Side-chain edits in a nanobody designed against a bacterial sigma-70 factor

The target was a sequence from a bacterial sigma-70 factor, the subunit that directs RNA polymerase to promoters. The binder was a nanobody (VHH) of 120 residues. All structures described here, and all rises, falls and ties in binding, were estimated by computation rather than measured.

Target sequence: MNKQITFIDIVKRHRGILYKVITMYCTNDDDKKDLEQEILIQIWKSLSSYNDSYAITTWLYRISMNVAISHYRKTFKKKVTLYD

Starting nanobody: QVQLQESGGGLVQAGGSLRLSCAASGRTSNILMMAWFRQTPGKEREFVAAIEWSGGNTLYADSVKGRLTISRGNAKNTVSLQMNVLKPDDTAVYYCAALNVVRLQLEAYWGQGTQVTVSS

Folding the sequences together gives this model.
């Protein structure tokens, strides 16, 4: 099956979930762009491991939240280092 | 808009090698990943290989794993596909693709294609 077509279709159909997670953790456009790319890459990497045990929306939410939390932790550590 | 230009296709004997190249121009700052696809007449385009633009991680179709290698090229905004131990079944038009993202809107851009012909 064409993984690129499946990936694009999933993101298109569920953009709202991803957007909500991104806006929850970021306020400026540059940070949003960085988080957006990180989320999309992780979804792409994880497509081959998706199975029927979860709804696609639950699976997307879990991936995007895990990425956003990790991104937040990195950003927080970097800011503390720069200002200390 | 992203424009893609492939090069390096041609005729080669089975067991031989070719190196394809693809140059991206235009609005390249939003590229998420670049990929190679191939197509024989009457069939859908088949995924060959992809590379993440910022992280450099790669992914391959099972049919080409170990023989074909995608990498960033030496020139800015280029990718290469090193093709080794070529088989007649590798004969196809090879297309470069770029997947762009802006505010979660994904768009794919395609090159014109380059013919690879592997003779026995």
């Amino acid at each position: 099956m064409n993984k690129q077509i499946t990936f694009i279709d999933i993101v298109k159909r569920h953009r709202g979930i991803l957007y909500k997670v991104i806006t929850m953790y970021c306020t400026n456009d540059d940070d949003k762009k960085d988080l957006e790319q990180e989320i999309l890459i992780q979804i792409w990497k994880s497509l081959s491991s998706y199975n029927d045990s979860y709804a696609i929306t639950t699976w997307l939410y879990r991936i995007s939240m895990n990425v956003a939390i990790s991104h937040y932790r990195k950003t927080f550590k970097k800011k503390v280092t720069l200002y200390d | 808009q992203v424009q893609l230009q492939e090069s390096g296709g041609g005729l080669v004997q089975a067991g031989g090698s070719l190196r394809l190249s693809c140059a991206a121009s235009g609005r390249t700052s939003n590229i998420l990943m670049m990929a190679w696809f191939r197509q024989t007449p009457g069939k859908e385009r088949e995924f060959v290989a992809a590379i993440e633009w910022s992280g450099g991680n790669t992914l391959y179709a099972d049919s080409v794993k170990g023989r074909l290698t995608i990498s960033r090229g030496n020139a800015k905004n280029t990718v290469s596909l090193q093709m080794n131990v070529l088989k007649p079944d590798d004969t196809a038009v090879y297309y470069c693709a770029a997947l762009n993202v802006v505010r979660l809107q994904l768009e794919a851009y395609w090159g014109q294609g380059t013919q690879v012909t592997v003779s026995s």

Residues are numbered sequentially along each chain, not by an antibody scheme. The site lay on target helices, where the hydrophobic F7, I8, V11, L18, I22, L40, I41 and W44 mingled with polar residues such as R15, K33, E36, Q37 and K45. The nanobody met it with all three binding loops (CDR1, CDR2 and CDR3) and part of its framework. Each design was made from, and compared with, the best one so far, called the current lead. All edits were in the nanobody.

(1) L104I, in CDR3, ranked lower than the starting design. The leucine had rested against target R15, L18, Y19, I22, E36 and L40, with a backbone hydrogen bond to E36, whereas the variant could not be placed reliably. Isoleucine is equally large but branches nearer the backbone, so shape probably mattered in this pocket.

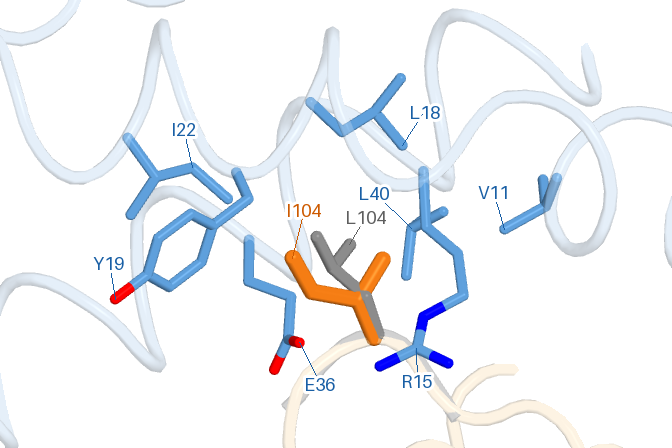
L104I beside target R15, L18, Y19, I22, E36 and L40, with the old side chain gray, the new one orange and target residues blue. Throughout, dashed lines are the polar contacts of just the one model drawn; the discussion ignores those that don't recur across predictions.

(2) L104Y was disfavored by the calculation. No dependable model of the complex emerged. A rigid ring with a polar tip may have been a poor match for the space that leucine filled among target L18, I22 and L40.

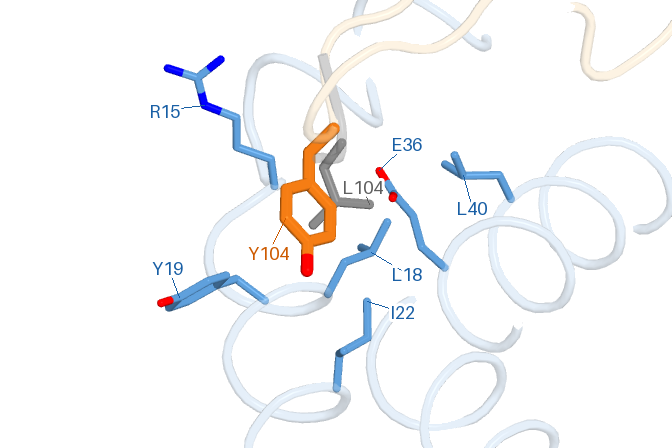
L104Y amid target R15, L18, Y19, I22, E36 and L40.

(3) With L32V in CDR1 and V101I and L106I in CDR3, computed binding went down. L32 had touched target F7, Q37, L40 and I41, V101 had met target E36 and L40, and L106 had covered target F7, I8 and V11. The variant's position was uncertain. Keeping these side chains hydrophobic was apparently not enough, although no single edit could be blamed.

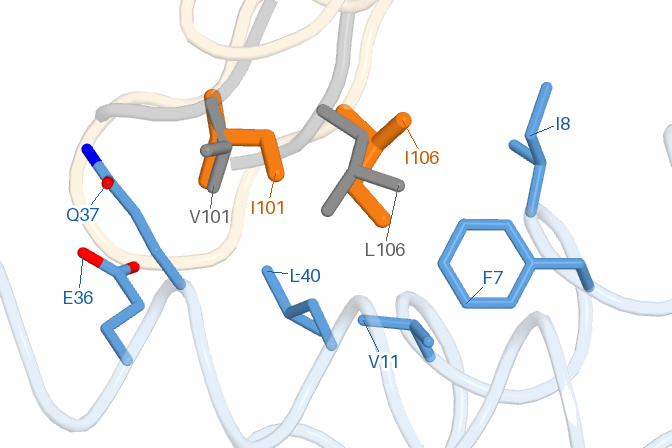
L106I and V101I with target F7, I8, V11, E36, Q37 and L40.

(4) The predicted effect of combining S29G, L59E and L104D was negative. S29 in CDR1 had only grazed target K33, but L59 in CDR2 had leaned on target W44, and L104 had filled its pocket. No reliable complex was obtained. Replacing leucines with acids on largely nonpolar surfaces was a plausible cause, though the edits were not separated.

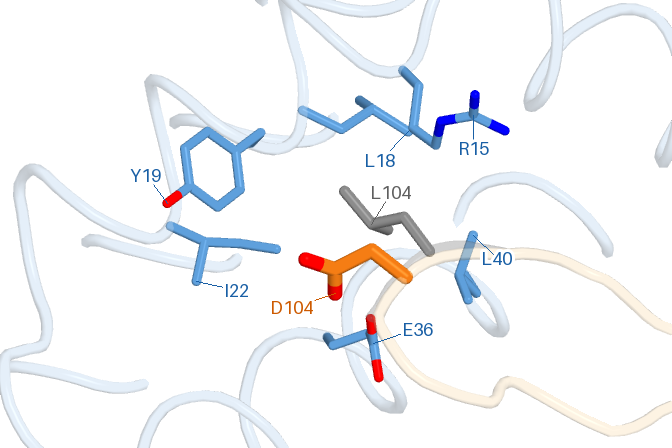
L104D, laid onto the earlier design's pose, with target R15, L18, Y19, I22, E36 and L40.

(5) E52A, in CDR2, ranked far higher and became the current lead. The glutamate had touched target I41 and formed a salt bridge with target K45. Alanine kept the I41 contact and lost the bridge, while nanobody S29 gained a backbone hydrogen bond to target K33. Holding a charge against a hydrophobic residue may have cost more than the salt bridge repaid.

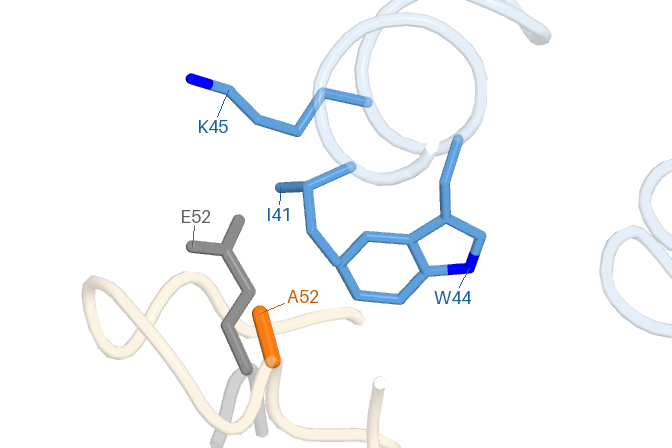
E52A near target I41, W44 and K45.

(6) L32A sent computed binding sharply down. Leucine had linked F7 on one target helix with Q37, L40 and I41 on another, and the alanine variant had no trustworthy placement. A methyl group was presumably too short to span that gap.

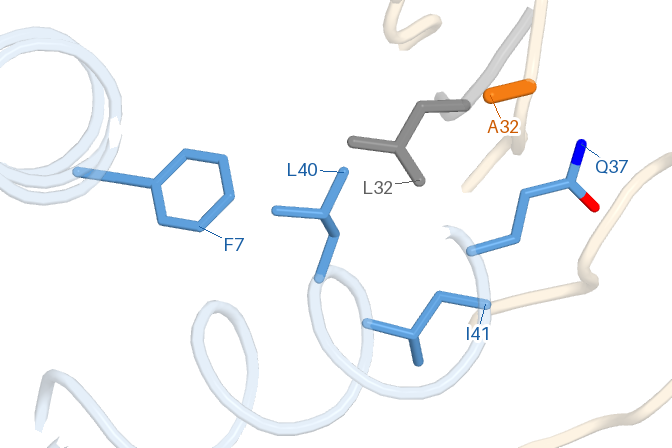
L32A facing target F7, Q37, L40 and I41.

(7) L104M was disfavored relative to the current lead. Methionine retained leucine's nonpolar contacts and the backbone hydrogen bond to target E36, and also reached target I39, while nanobody R103 came against target Y19. However, a backbone hydrogen bond to target R15, present in the lead, was lost. That loss, or methionine's greater flexibility, may have outweighed the added contacts.

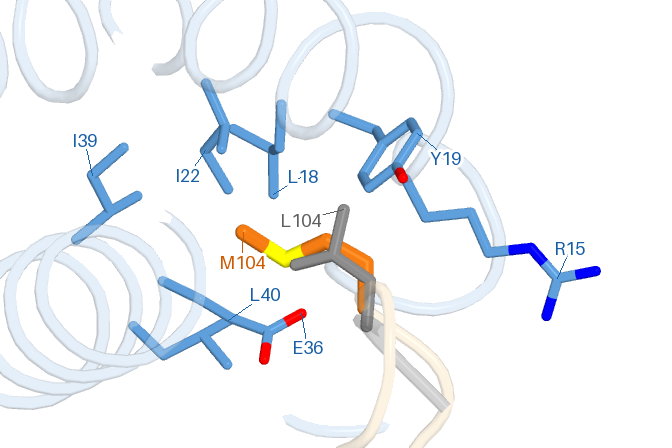
L104M among target R15, L18, Y19, I22, E36, I39 and L40.

(8) For A50L, in CDR2, the predicted effect was strongly negative. Both alanine and leucine touched target W44, so the contacts did not explain the result. Crowding beside the tryptophan was one possibility.

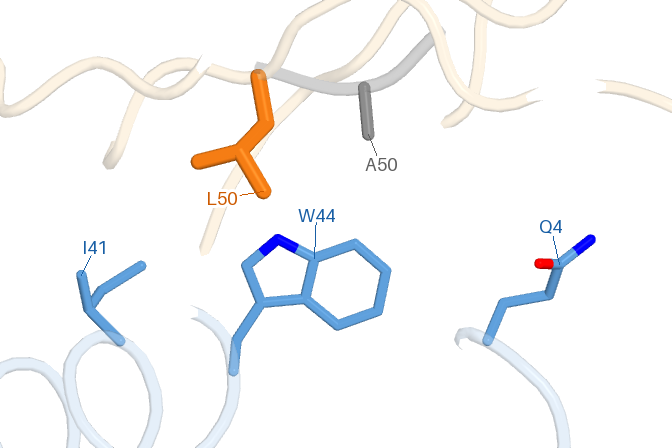
A50L with target Q4, I41 and W44.

(9) L59W ranked far lower. In the current lead, leucine lay against target K3 and W44. With tryptophan the nanobody shifted, and the new side chain met target E38 and I41 instead, hydrogen bonding to E38. Nanobody A50 lost target W44, and nanobody Q105 lost its hydrogen bond to target R15. The double ring was perhaps too bulky for the original arrangement.

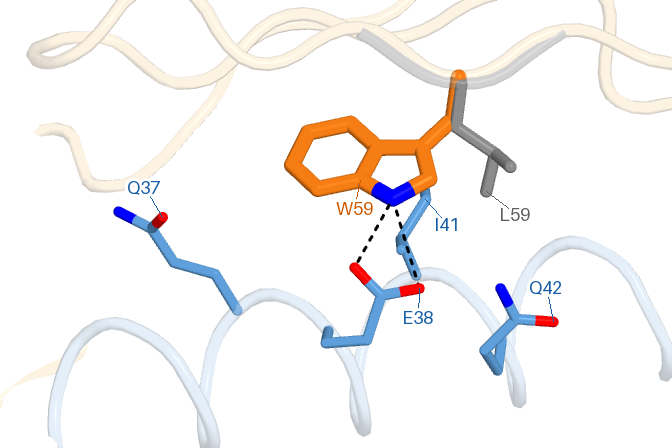
L59W, with the old binder laid onto the new pose, beside target Q37, E38, I41 and Q42.

(10) R103Y, in CDR3, left computed binding about unchanged, and the current lead was retained. Arginine and tyrosine both hydrogen bonded to target E36 through the backbone, which probably explained why the side chain mattered little.

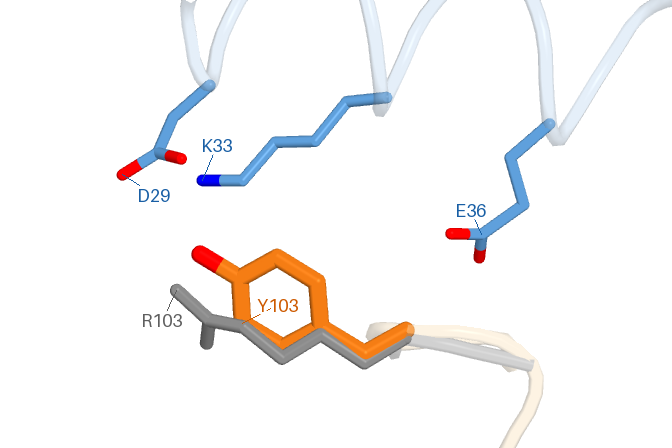
R103Y near target D29, K33 and E36.

(11) L106N was heavily disfavored by the calculation. Leucine had covered target F7, I8 and V11, whereas the variant could not be positioned with confidence. Those nonpolar side chains offer no hydrogen-bond partner for an amide, which likely made asparagine costly to bury.

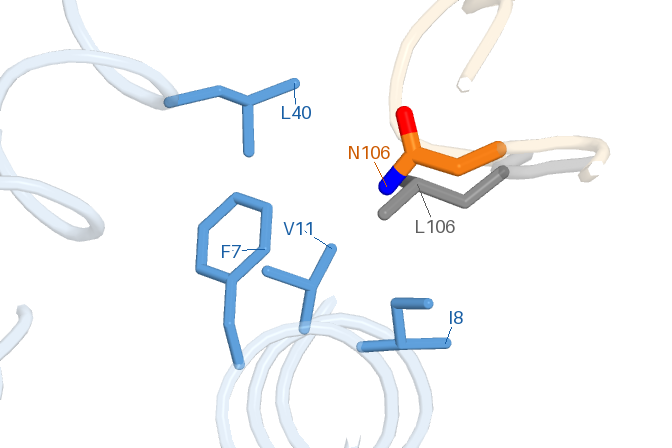
L106N, laid onto the earlier design's pose, with target F7, I8, V11 and L40.

(12) Computed binding went down steeply with L32Q, and the binding mode became uncertain. Glutamine had the length that alanine lacked, but brought a polar end to the patch formed by target F7, L40 and I41. The position therefore seemed to need both reach and nonpolar character.

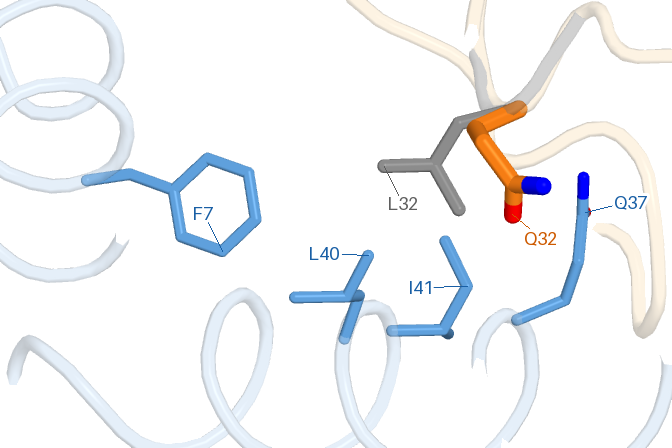
L32Q, laid onto the earlier design's pose, with target F7, Q37, L40 and I41.

(13) L59F was favored by the calculation and joined E52A in the current lead. Phenylalanine kept the contact with target W44 and exchanged target K3 for K45, while nanobody A50 no longer touched W44. A single aromatic ring may have suited the tryptophan and the lysine's hydrocarbon stem without the bulk that accompanied the shift in design 9.

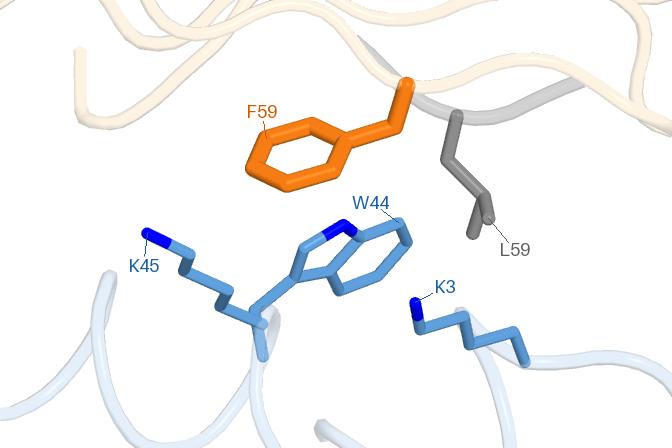
L59F beside target K3, W44 and K45.

(14) L104G had a large negative predicted effect. Leucine had filled the pocket around target L18, I22 and L40 and anchored its backbone to target R15 and E36, but the glycine variant gave no convincing complex. Removing the side chain probably both emptied the pocket and loosened the loop.

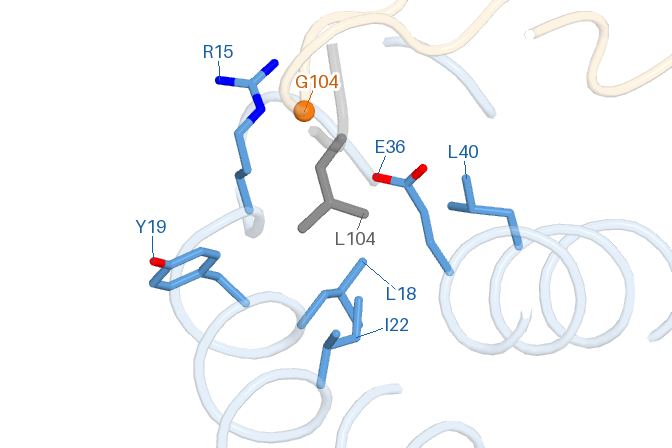
L104G, laid onto the earlier design's pose, with target R15, L18, Y19, I22, E36 and L40.

(15) Together, S29T, N57T and Q105Y raised computed binding, and all three were carried into the current lead. T29 preserved the backbone hydrogen bond to target K33. In CDR2, N57 had only brushed target I41, and T57 made no lasting contact. In CDR3, Y105 lay against target R15, to which glutamine had hydrogen bonded. Aromatic rings often pair well with arginine, but the gain could not be assigned to any one edit.

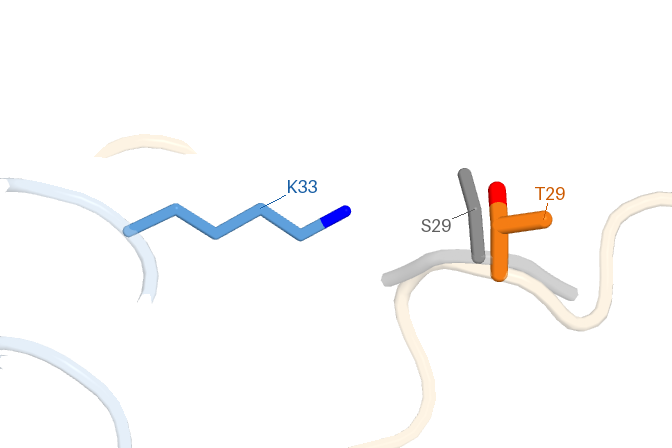
S29T next to target K33.

(16) L104G, now made on the updated lead, again ranked far lower. Leucine's pocket contacts and backbone hydrogen bonds gave way to an unresolved binding mode, suggesting that the newly adopted edits could not compensate for this side chain.

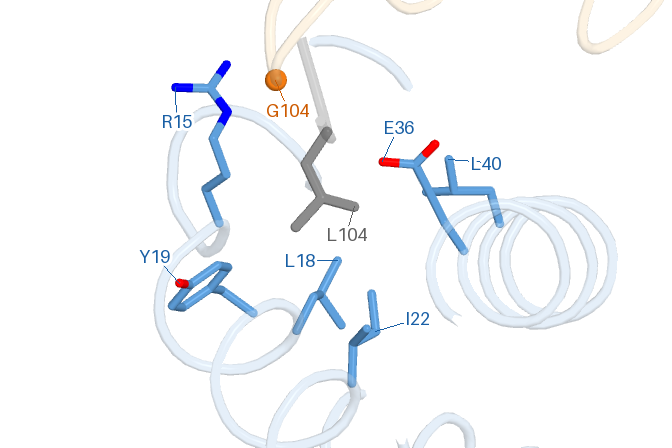
L104G, superimposed on the preceding lead's pose, with target R15, L18, Y19, I22, E36 and L40.

(17) The combination of L32R, F59L and Y105I was strongly disfavored, and no reliable placement was found. It removed the rings that had met target W44, K45 and R15, and introduced a charge where leucine had touched target F7, L40 and I41. The earlier results at position 32 made arginine a likely contributor, but its effect was not isolated.

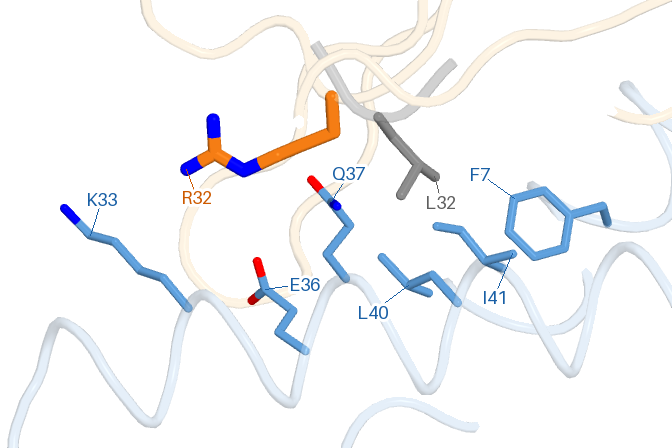
L32R with target F7, K33, E36, Q37, L40 and I41.

(18) When L32A was repeated on the current lead, computed binding again fell far. This time a shifted complex was modelled, in which alanine kept only target Q37. Nanobody M33 moved against target Q37 and L40, and framework F37 reached target W44. Meanwhile, nanobody T29 and N30 lost their hydrogen bonds to target K33, and framework F47 lost target W44. L32 thus appeared to help hold the whole nanobody in register.

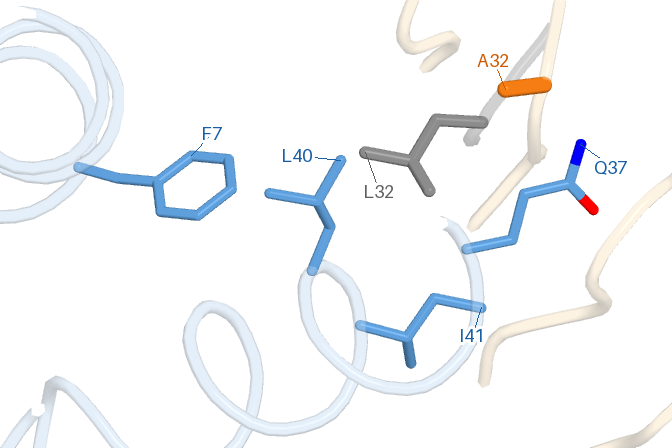
L32A and target F7, Q37, L40 and I41.

(19) T29E, V101E and L106V together ranked far lower, and the variant's placement was doubtful. T29 had bonded to target K33 through its backbone. Glutamate at 101 put an acid where valine had touched target E36 and L40, and valine at 106 shortened the side chain covering target F7, I8 and V11. Charge repulsion and poorer filling were both plausible, but could not be told apart.

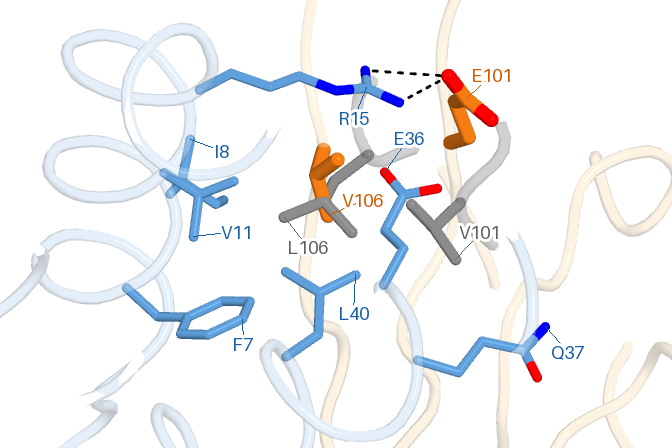
L106V and V101E with target F7, I8, V11, R15, E36, Q37 and L40.

The best design overall was design 15, which carried S29T, E52A, N57T, L59F and Q105Y. It ranked far higher than the starting nanobody, and its interface was predicted with confidence.

Final nanobody: QVQLQESGGGLVQAGGSLRLSCAASGRTTNILMMAWFRQTPGKEREFVAAIAWSGGTTFYADSVKGRLTISRGNAKNTVSLQMNVLKPDDTAVYYCAALNVVRLYLEAYWGQGTQVTVSS

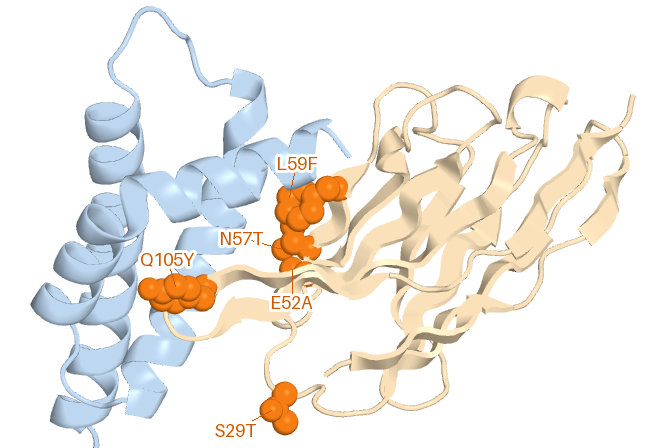
The whole final complex, with the target pale blue, the nanobody pale orange and side chains that differ from the start as orange spheres.

Against this target, the predictions favored an interface carried by three nanobody leucines: L32 between target F7, L40 and I41, L104 in the pocket around target L18, Y19, I22 and L40, and L106 over target F7, I8 and V11. Nanobody M33, L99 and V101 extended this nonpolar surface, and hydrogen bonds to target K33, E36 and R15, largely from the backbone, edged it. Near target I41, W44 and K45, the calculation preferred alanine at nanobody positions 50 and 52 and phenylalanine at 59. Position 103 accepted arginine or tyrosine, while T29, T57 and Y105 were supported only as a group. The predictions argued against shortening the three leucines, making them polar or even swapping L104 for a similar hydrophobic residue. They also disfavored extra bulk such as leucine at 50 or tryptophan at 59, and a glutamate at 52 despite its salt bridge.